User: The target is an RloB domain-containing protein from Eubacteriales: SDILEENVSTNIDNIKIIKRLRSLRKKPGIKVRLLMTTGCVEYWFMLHYKMFTPPIQTVAEKERIIAELIEKVPDYQKGDLHSTSKIAHNYPEAVKNSKRTLSNLLQDGLPSLDDTDERNCWLCRNCLTFSNVYEAIDFLTSLQ
The starting nanobody is: EVQLVESGGGLVQAGGSLRLSCVASGIPFDDDVLAWYRQPPGNERDWVATIADDDEHYADSVKGRFTVSRDNAKNTLYLQMNSLEPEDTATYYCWDFFNRIWGQGTLVTVSS
Where do they meet?

Advisor: The site spans the target's helical stretch from Lys96 to Gln107, its loop from Pro111 to Asp114, and its helical Tyr134 and Asp138. Numbering runs sequentially along each chain, not by an antibody scheme. All structures and binding changes here are computed, not measured.

User: Binder His57 rests on target Leu106, and binder Phe98 on target Lys99 and Arg100. Is the H57Y, F98D variant stronger or weaker than the start?

Advisor: Far weaker, by prediction, with no reliable pose. Aspartate may suit position 98 poorly despite the positive charges nearby, but neither edit is isolated.

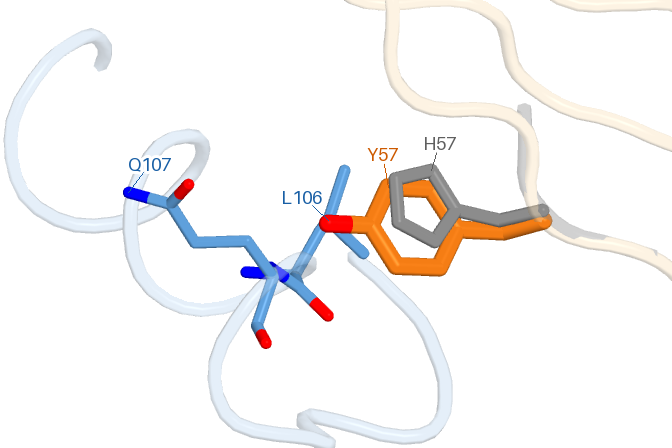
H57Y overlaid on the earlier pose, with the old side chain gray, the new one orange, and target Leu106 and Gln107 blue. In every panel, a dashed line is a polar contact in that particular model; the text goes by what most predictions agree on, which may be fewer bonds.

User: Binder Ala52 grazes target Leu106. The binder's own Arg100 touches target Thr141 and salt-bridges target Asp138, close to Lys99. Do A52N and R100N improve binding?

Advisor: Yes, predicted binding goes up, and both edits carry forward. Binder Asn52 hydrogen-bonds to target Arg100, while binder Asn100 still touches target Asp138. The new bond and reduced repulsion from target Lys99 may outweigh the lost salt bridge.

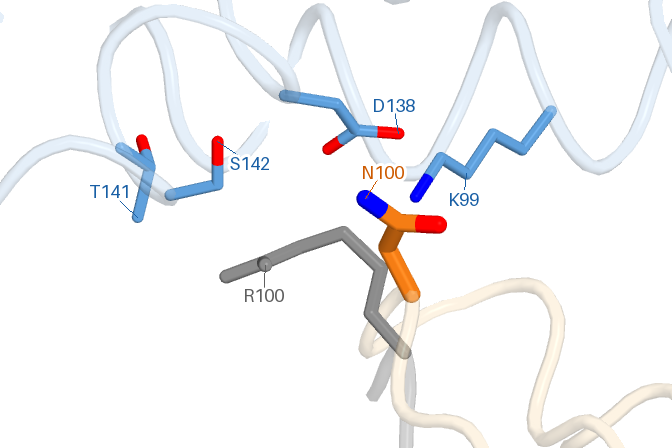
R100N beside target Lys99, Asp138 and Thr141.

User: Binder Asn52 and Phe98 both contact target Arg100, and binder Asn99 brushes target Lys99. True or false: N52F, F98Y and N99D together would outperform the best design so far.

Advisor: False, they are predicted to underperform badly. Binder Phe52 and Tyr98 both reach target Ser103, but the hydrogen bonds from binder positions 31 and 52 to target Arg100 vanish, which may explain the drop.

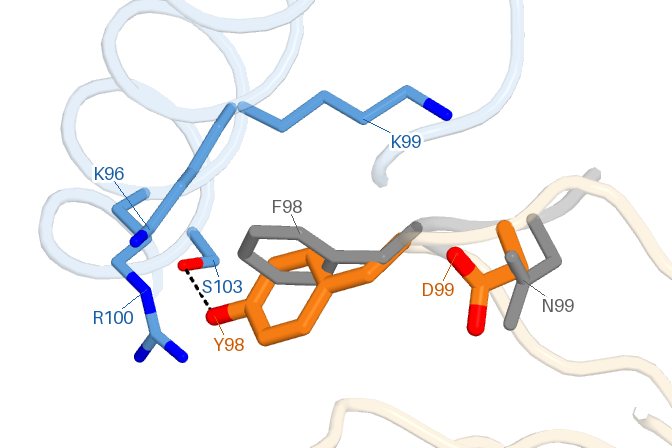
F98Y and N99D beside target Lys99, Arg100 and Ser103.

User: Binder Phe98 lies against target Lys96, Lys99 and Arg100, and binder Asn100 against target Asp138. Does F98E with N100Y retain, exceed or fall short of the best binding so far?

Advisor: It is predicted to fall far short. No dependable pose emerges, so contacts cannot say why.

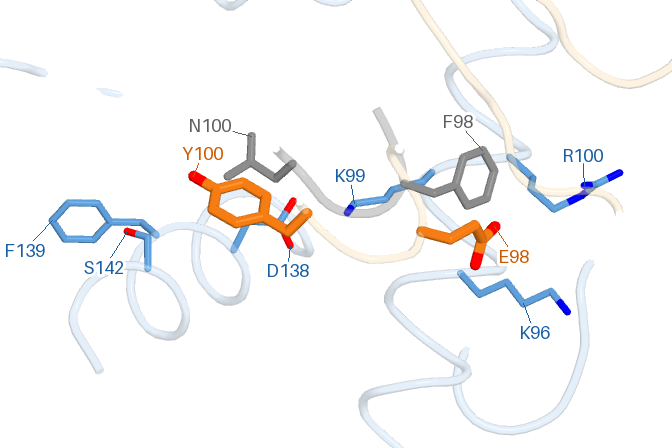
F98E and N100Y with target Lys96, Lys99, Arg100 and Asp138.

User: Binder Val33 touches target Ser103, and binder Asn52 bonds to target Arg100. Is the V33N, N52L variant stronger or weaker?

Advisor: Much weaker in the prediction, and its placement is uncertain. Leucine cannot make asparagine's side-chain hydrogen bond, and position 33 may prefer a nonpolar group.

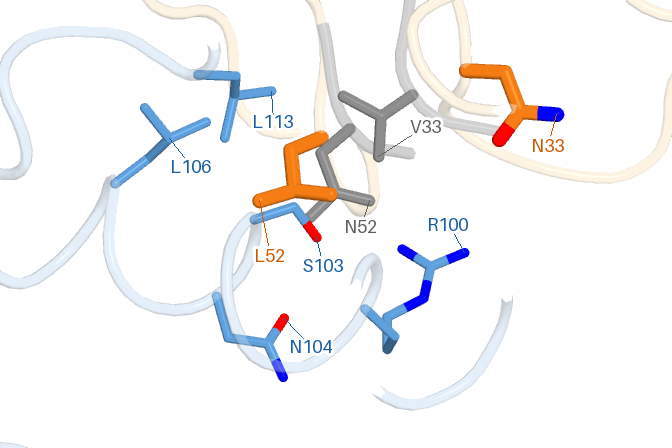
N52L and V33N overlaid on the earlier pose, near target Arg100, Ser103 and Leu106.

User: Binder Asp31 has a backbone hydrogen bond to target Arg100, and binder His57 meets target Leu106 and Gln107. Do D31W and H57K improve binding?

Advisor: No, predicted binding is far worse. Binder Trp31 keeps the backbone bond, but binder Lys57 touches only target Leu106. Binder Asn52 switches from target Arg100 to Ser103, and binder Asp55 loses its bond to target Gln107. A more positive binder may suit this basic helix poorly.

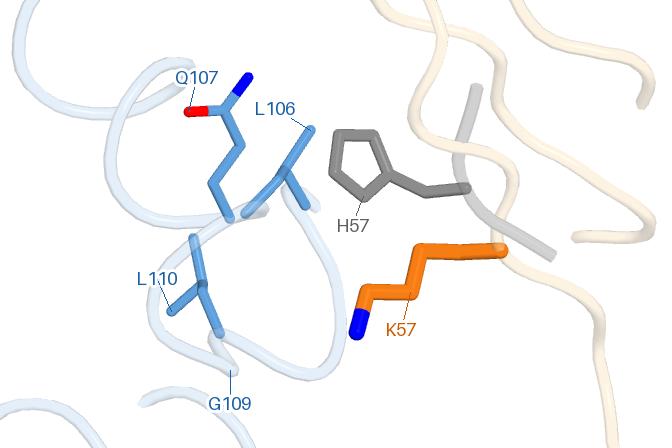
H57K beside target Leu106 and Gln107.

User: Binder Trp95 sits on target Leu113 and Asp114, and binder Phe98 on the target's basic patch. True or false: W95K with F98W would outperform the best design so far.

Advisor: False, it is expected to underperform severely, with no trustworthy pose. Lost packing against the target loop or excess bulk at binder position 98 could be responsible.

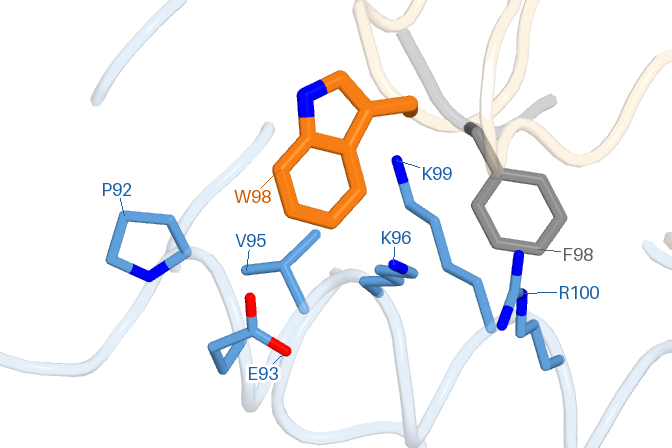
F98W among target Lys96, Lys99 and Arg100.

User: Binder Thr50 touches target Leu106, and binder Asn52 bonds to target Arg100. Does T50V with N52Q retain, exceed or fall short of the best binding so far?

Advisor: It roughly retains the predicted binding, so neither edit is kept. Binder Val50 reaches target Leu106 and Leu113, while binder Gln52 bonds to target Ser103 and Asn104 instead of Arg100. The gains and losses may cancel.

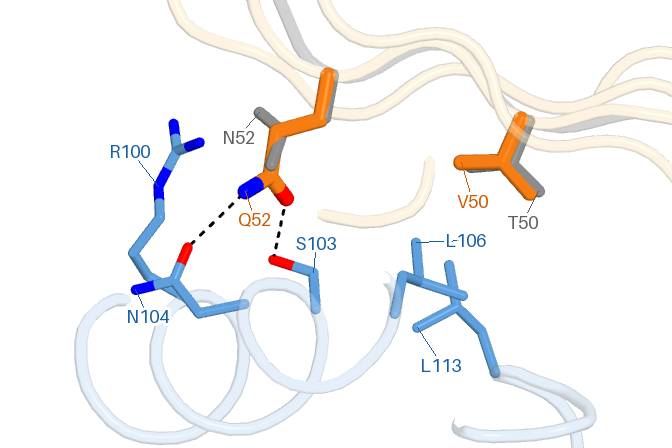
N52Q and T50V with target Ser103, Asn104, Leu106 and Leu113.

User: The next step replaces binder Thr50, on target Leu106, and binder Phe98, on the basic patch. Is the T50D, F98I variant stronger or weaker?

Advisor: Weaker, as modelled. Binder Ile98 holds target Lys99 but not Lys96 or Arg100. Binder Asp50 still meets target Leu106, and placing a charge against leucine is probably costly.

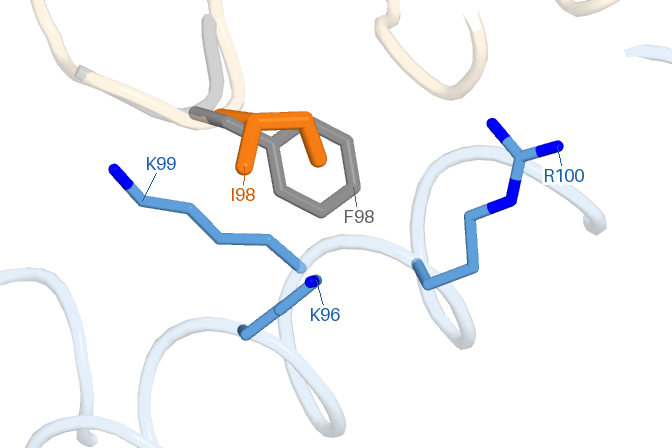
F98I beside target Lys96, Lys99 and Arg100.

User: Binder Asp32 only skims target Arg100, within the patch that binder Phe98 covers. Do D32S and F98Y improve binding?

Advisor: No, computed binding is far worse. Binder Ser32 has no lasting contact, binder Tyr98 misses target Lys96, and binder Tyr37 loses its hydrogen bond to target Asp114. Removing a negative charge may also hurt, though these shifts hardly explain so large a drop.

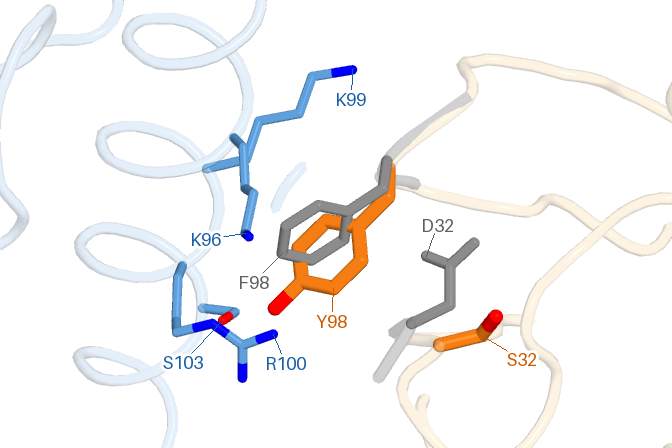
F98Y and D32S with target Lys96, Lys99 and Arg100.

User: Binder Asn52 and Phe98 contact the basic patch, and binder His57 meets target Leu106 and Gln107. True or false: N52V, H57Y and F98T together would outperform the best design so far.

Advisor: True, they are predicted to outperform it, and all three carry forward. Binder Val52 rests on target Ser103, binder Tyr57 covers target Leu106 and Gln107, and binder Thr98 keeps a backbone bond to target Lys99. Binder Asp31 and Asp53 gain salt bridges to target Arg100. The changes at 52 and 98 may free that arginine to pair with them, but no single edit can be credited.

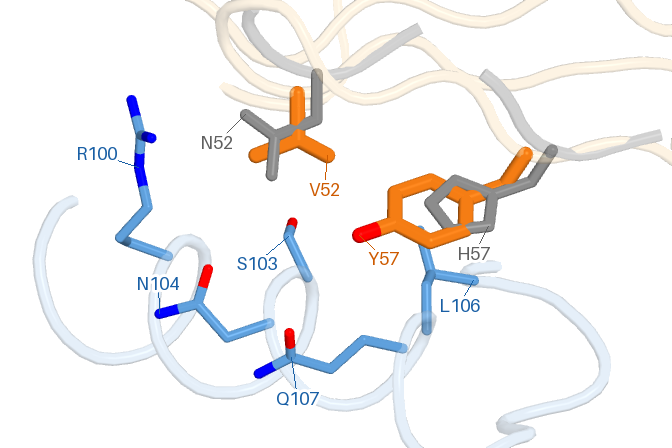
N52V and H57Y with target Ser103, Leu106 and Gln107.

User: Binder Asp31 now pairs with target Lys96 and Arg100, and binder Asp53 with the same arginine. Does D31Q with D53W retain, exceed or fall short of that design's binding?

Advisor: It falls far short in the prediction. Neither new residue keeps a stable contact, so the lost salt bridges are the likely cause.

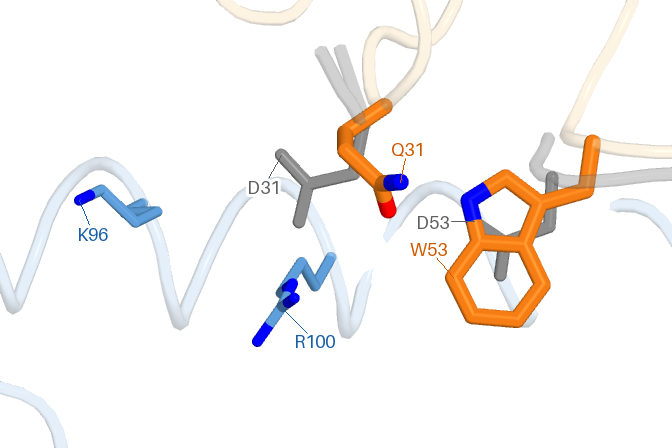
D31Q and D53W with target Lys96 and Arg100.

User: Binder Val33 touches target Ser103, and binder Asn100 touches target Asp138. Is the V33T, N100E variant stronger or weaker?

Advisor: It is predicted to be far weaker, without a reliable pose. Glutamate might repel target Asp138, and threonine adds polarity where valine packed.

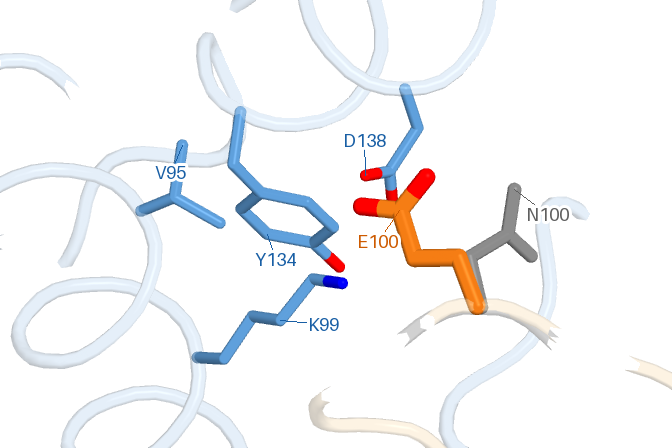
N100E overlaid on the earlier pose, near target Lys99, Tyr134 and Asp138.

User: Binder Asp31, Val33 and Asn100 meet the target's basic patch, Ser103 and Asp138, respectively. Do D31Y, V33R and N100W improve binding?

Advisor: No, expected binding is far worse, and the binder cannot be placed with confidence. Tyrosine cannot form the salt bridges, and three larger side chains may crowd the interface.

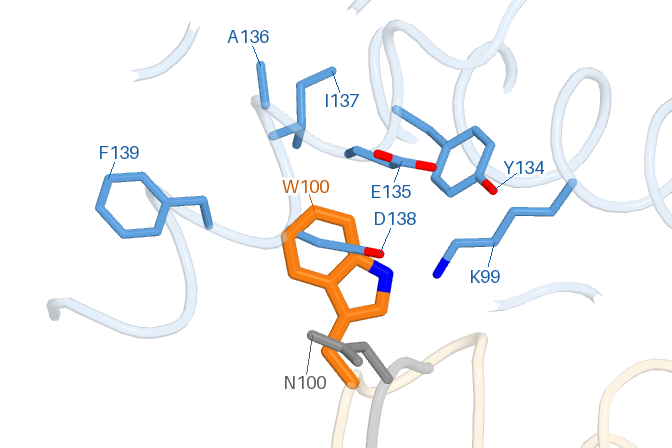
N100W overlaid on the earlier pose, near target Lys99, Tyr134 and Asp138.

User: Binder Phe97 nestles among target Lys99, Leu113 and Tyr134, and like binder Thr98 has a backbone bond to that lysine. True or false: F97Y with T98Y would outperform the best design so far.

Advisor: False, it is predicted to do far worse, with no dependable pose. A hydroxyl may fit poorly at 97, and every step with tyrosine at 98 fares badly, though always alongside other edits.

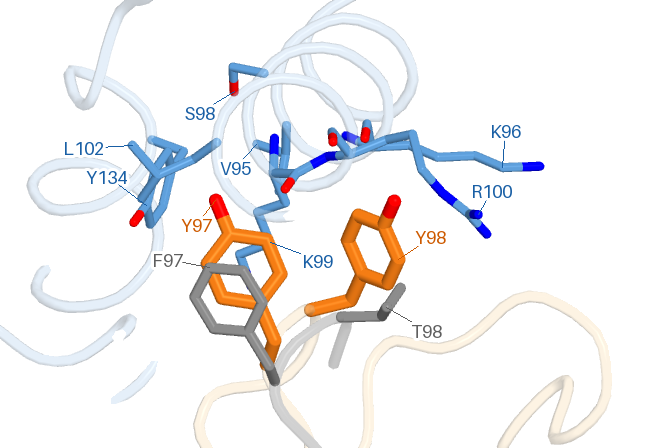
F97Y and T98Y overlaid on the earlier pose, near target Lys99, Arg100 and Tyr134.

User: Binder Asp31 and Asp53 salt-bridge the basic patch, where binder Thr98 bonds to target Lys99. Do D31N, D53T and T98S retain, exceed or fall short of the best binding so far?

Advisor: They fall short, as computed. Binder Ser98 keeps the backbone bond, but binder Asn31 and Thr53 lose steady contact. This suggests that polarity alone cannot replace the negative charges.

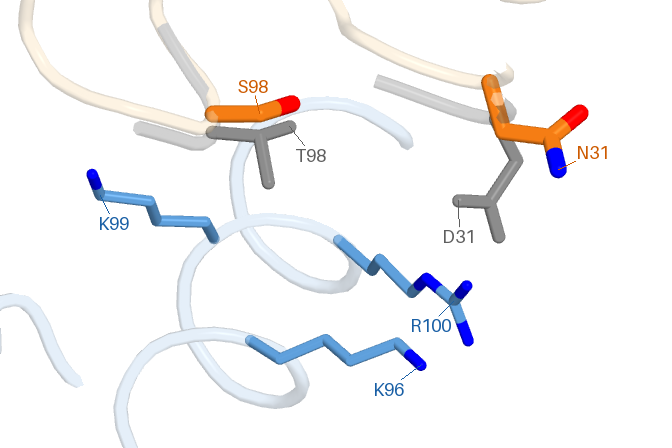
D31N and T98S with target Lys96, Lys99 and Arg100.

User: Which design is best overall?

Advisor: The one carrying A52V (by way of asparagine), H57Y, F98T and R100N. It has a confidently modelled interface and is predicted to bind far better than the start.

Its sequence is: EVQLVESGGGLVQAGGSLRLSCVASGIPFDDDVLAWYRQPPGNERDWVATIVDDDEYYADSVKGRFTVSRDNAKNTLYLQMNSLEPEDTATYYCWDFTNNIWGQGTLVTVSS

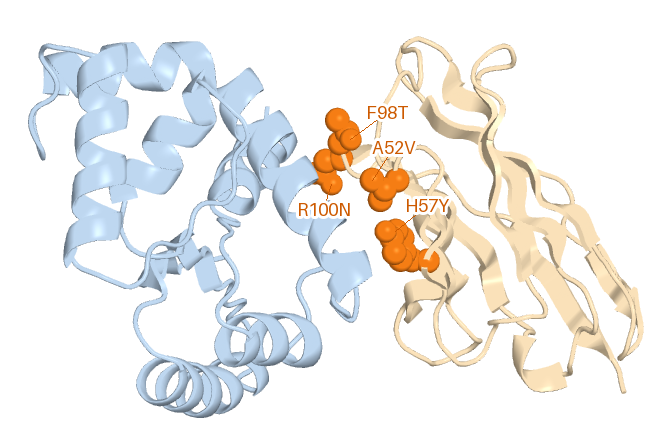
The final complex, with the target pale blue, the binder pale orange and the side chains that differ from the start as orange spheres.

User: What does this target want from a binder?

Advisor: The predictions favor aspartates at binder positions 31 and 53, facing the target's Lys96 and Arg100 patch, and binder Phe97 among target Lys99, Leu113 and Tyr134. They favor compact valines at 33 and 52 against target Ser103, binder Thr50 and Tyr57 over target Leu106, and the binder's aromatic Tyr37, Trp47 and Trp95 along the target loop. Modest, neutral side chains appear to suit 98 and 100.

They argue against removing those aspartates, putting polar residues at 33, or placing acids, tyrosine or tryptophan at 98 or 100. Because every step combines edits, each of these preferences is an inference.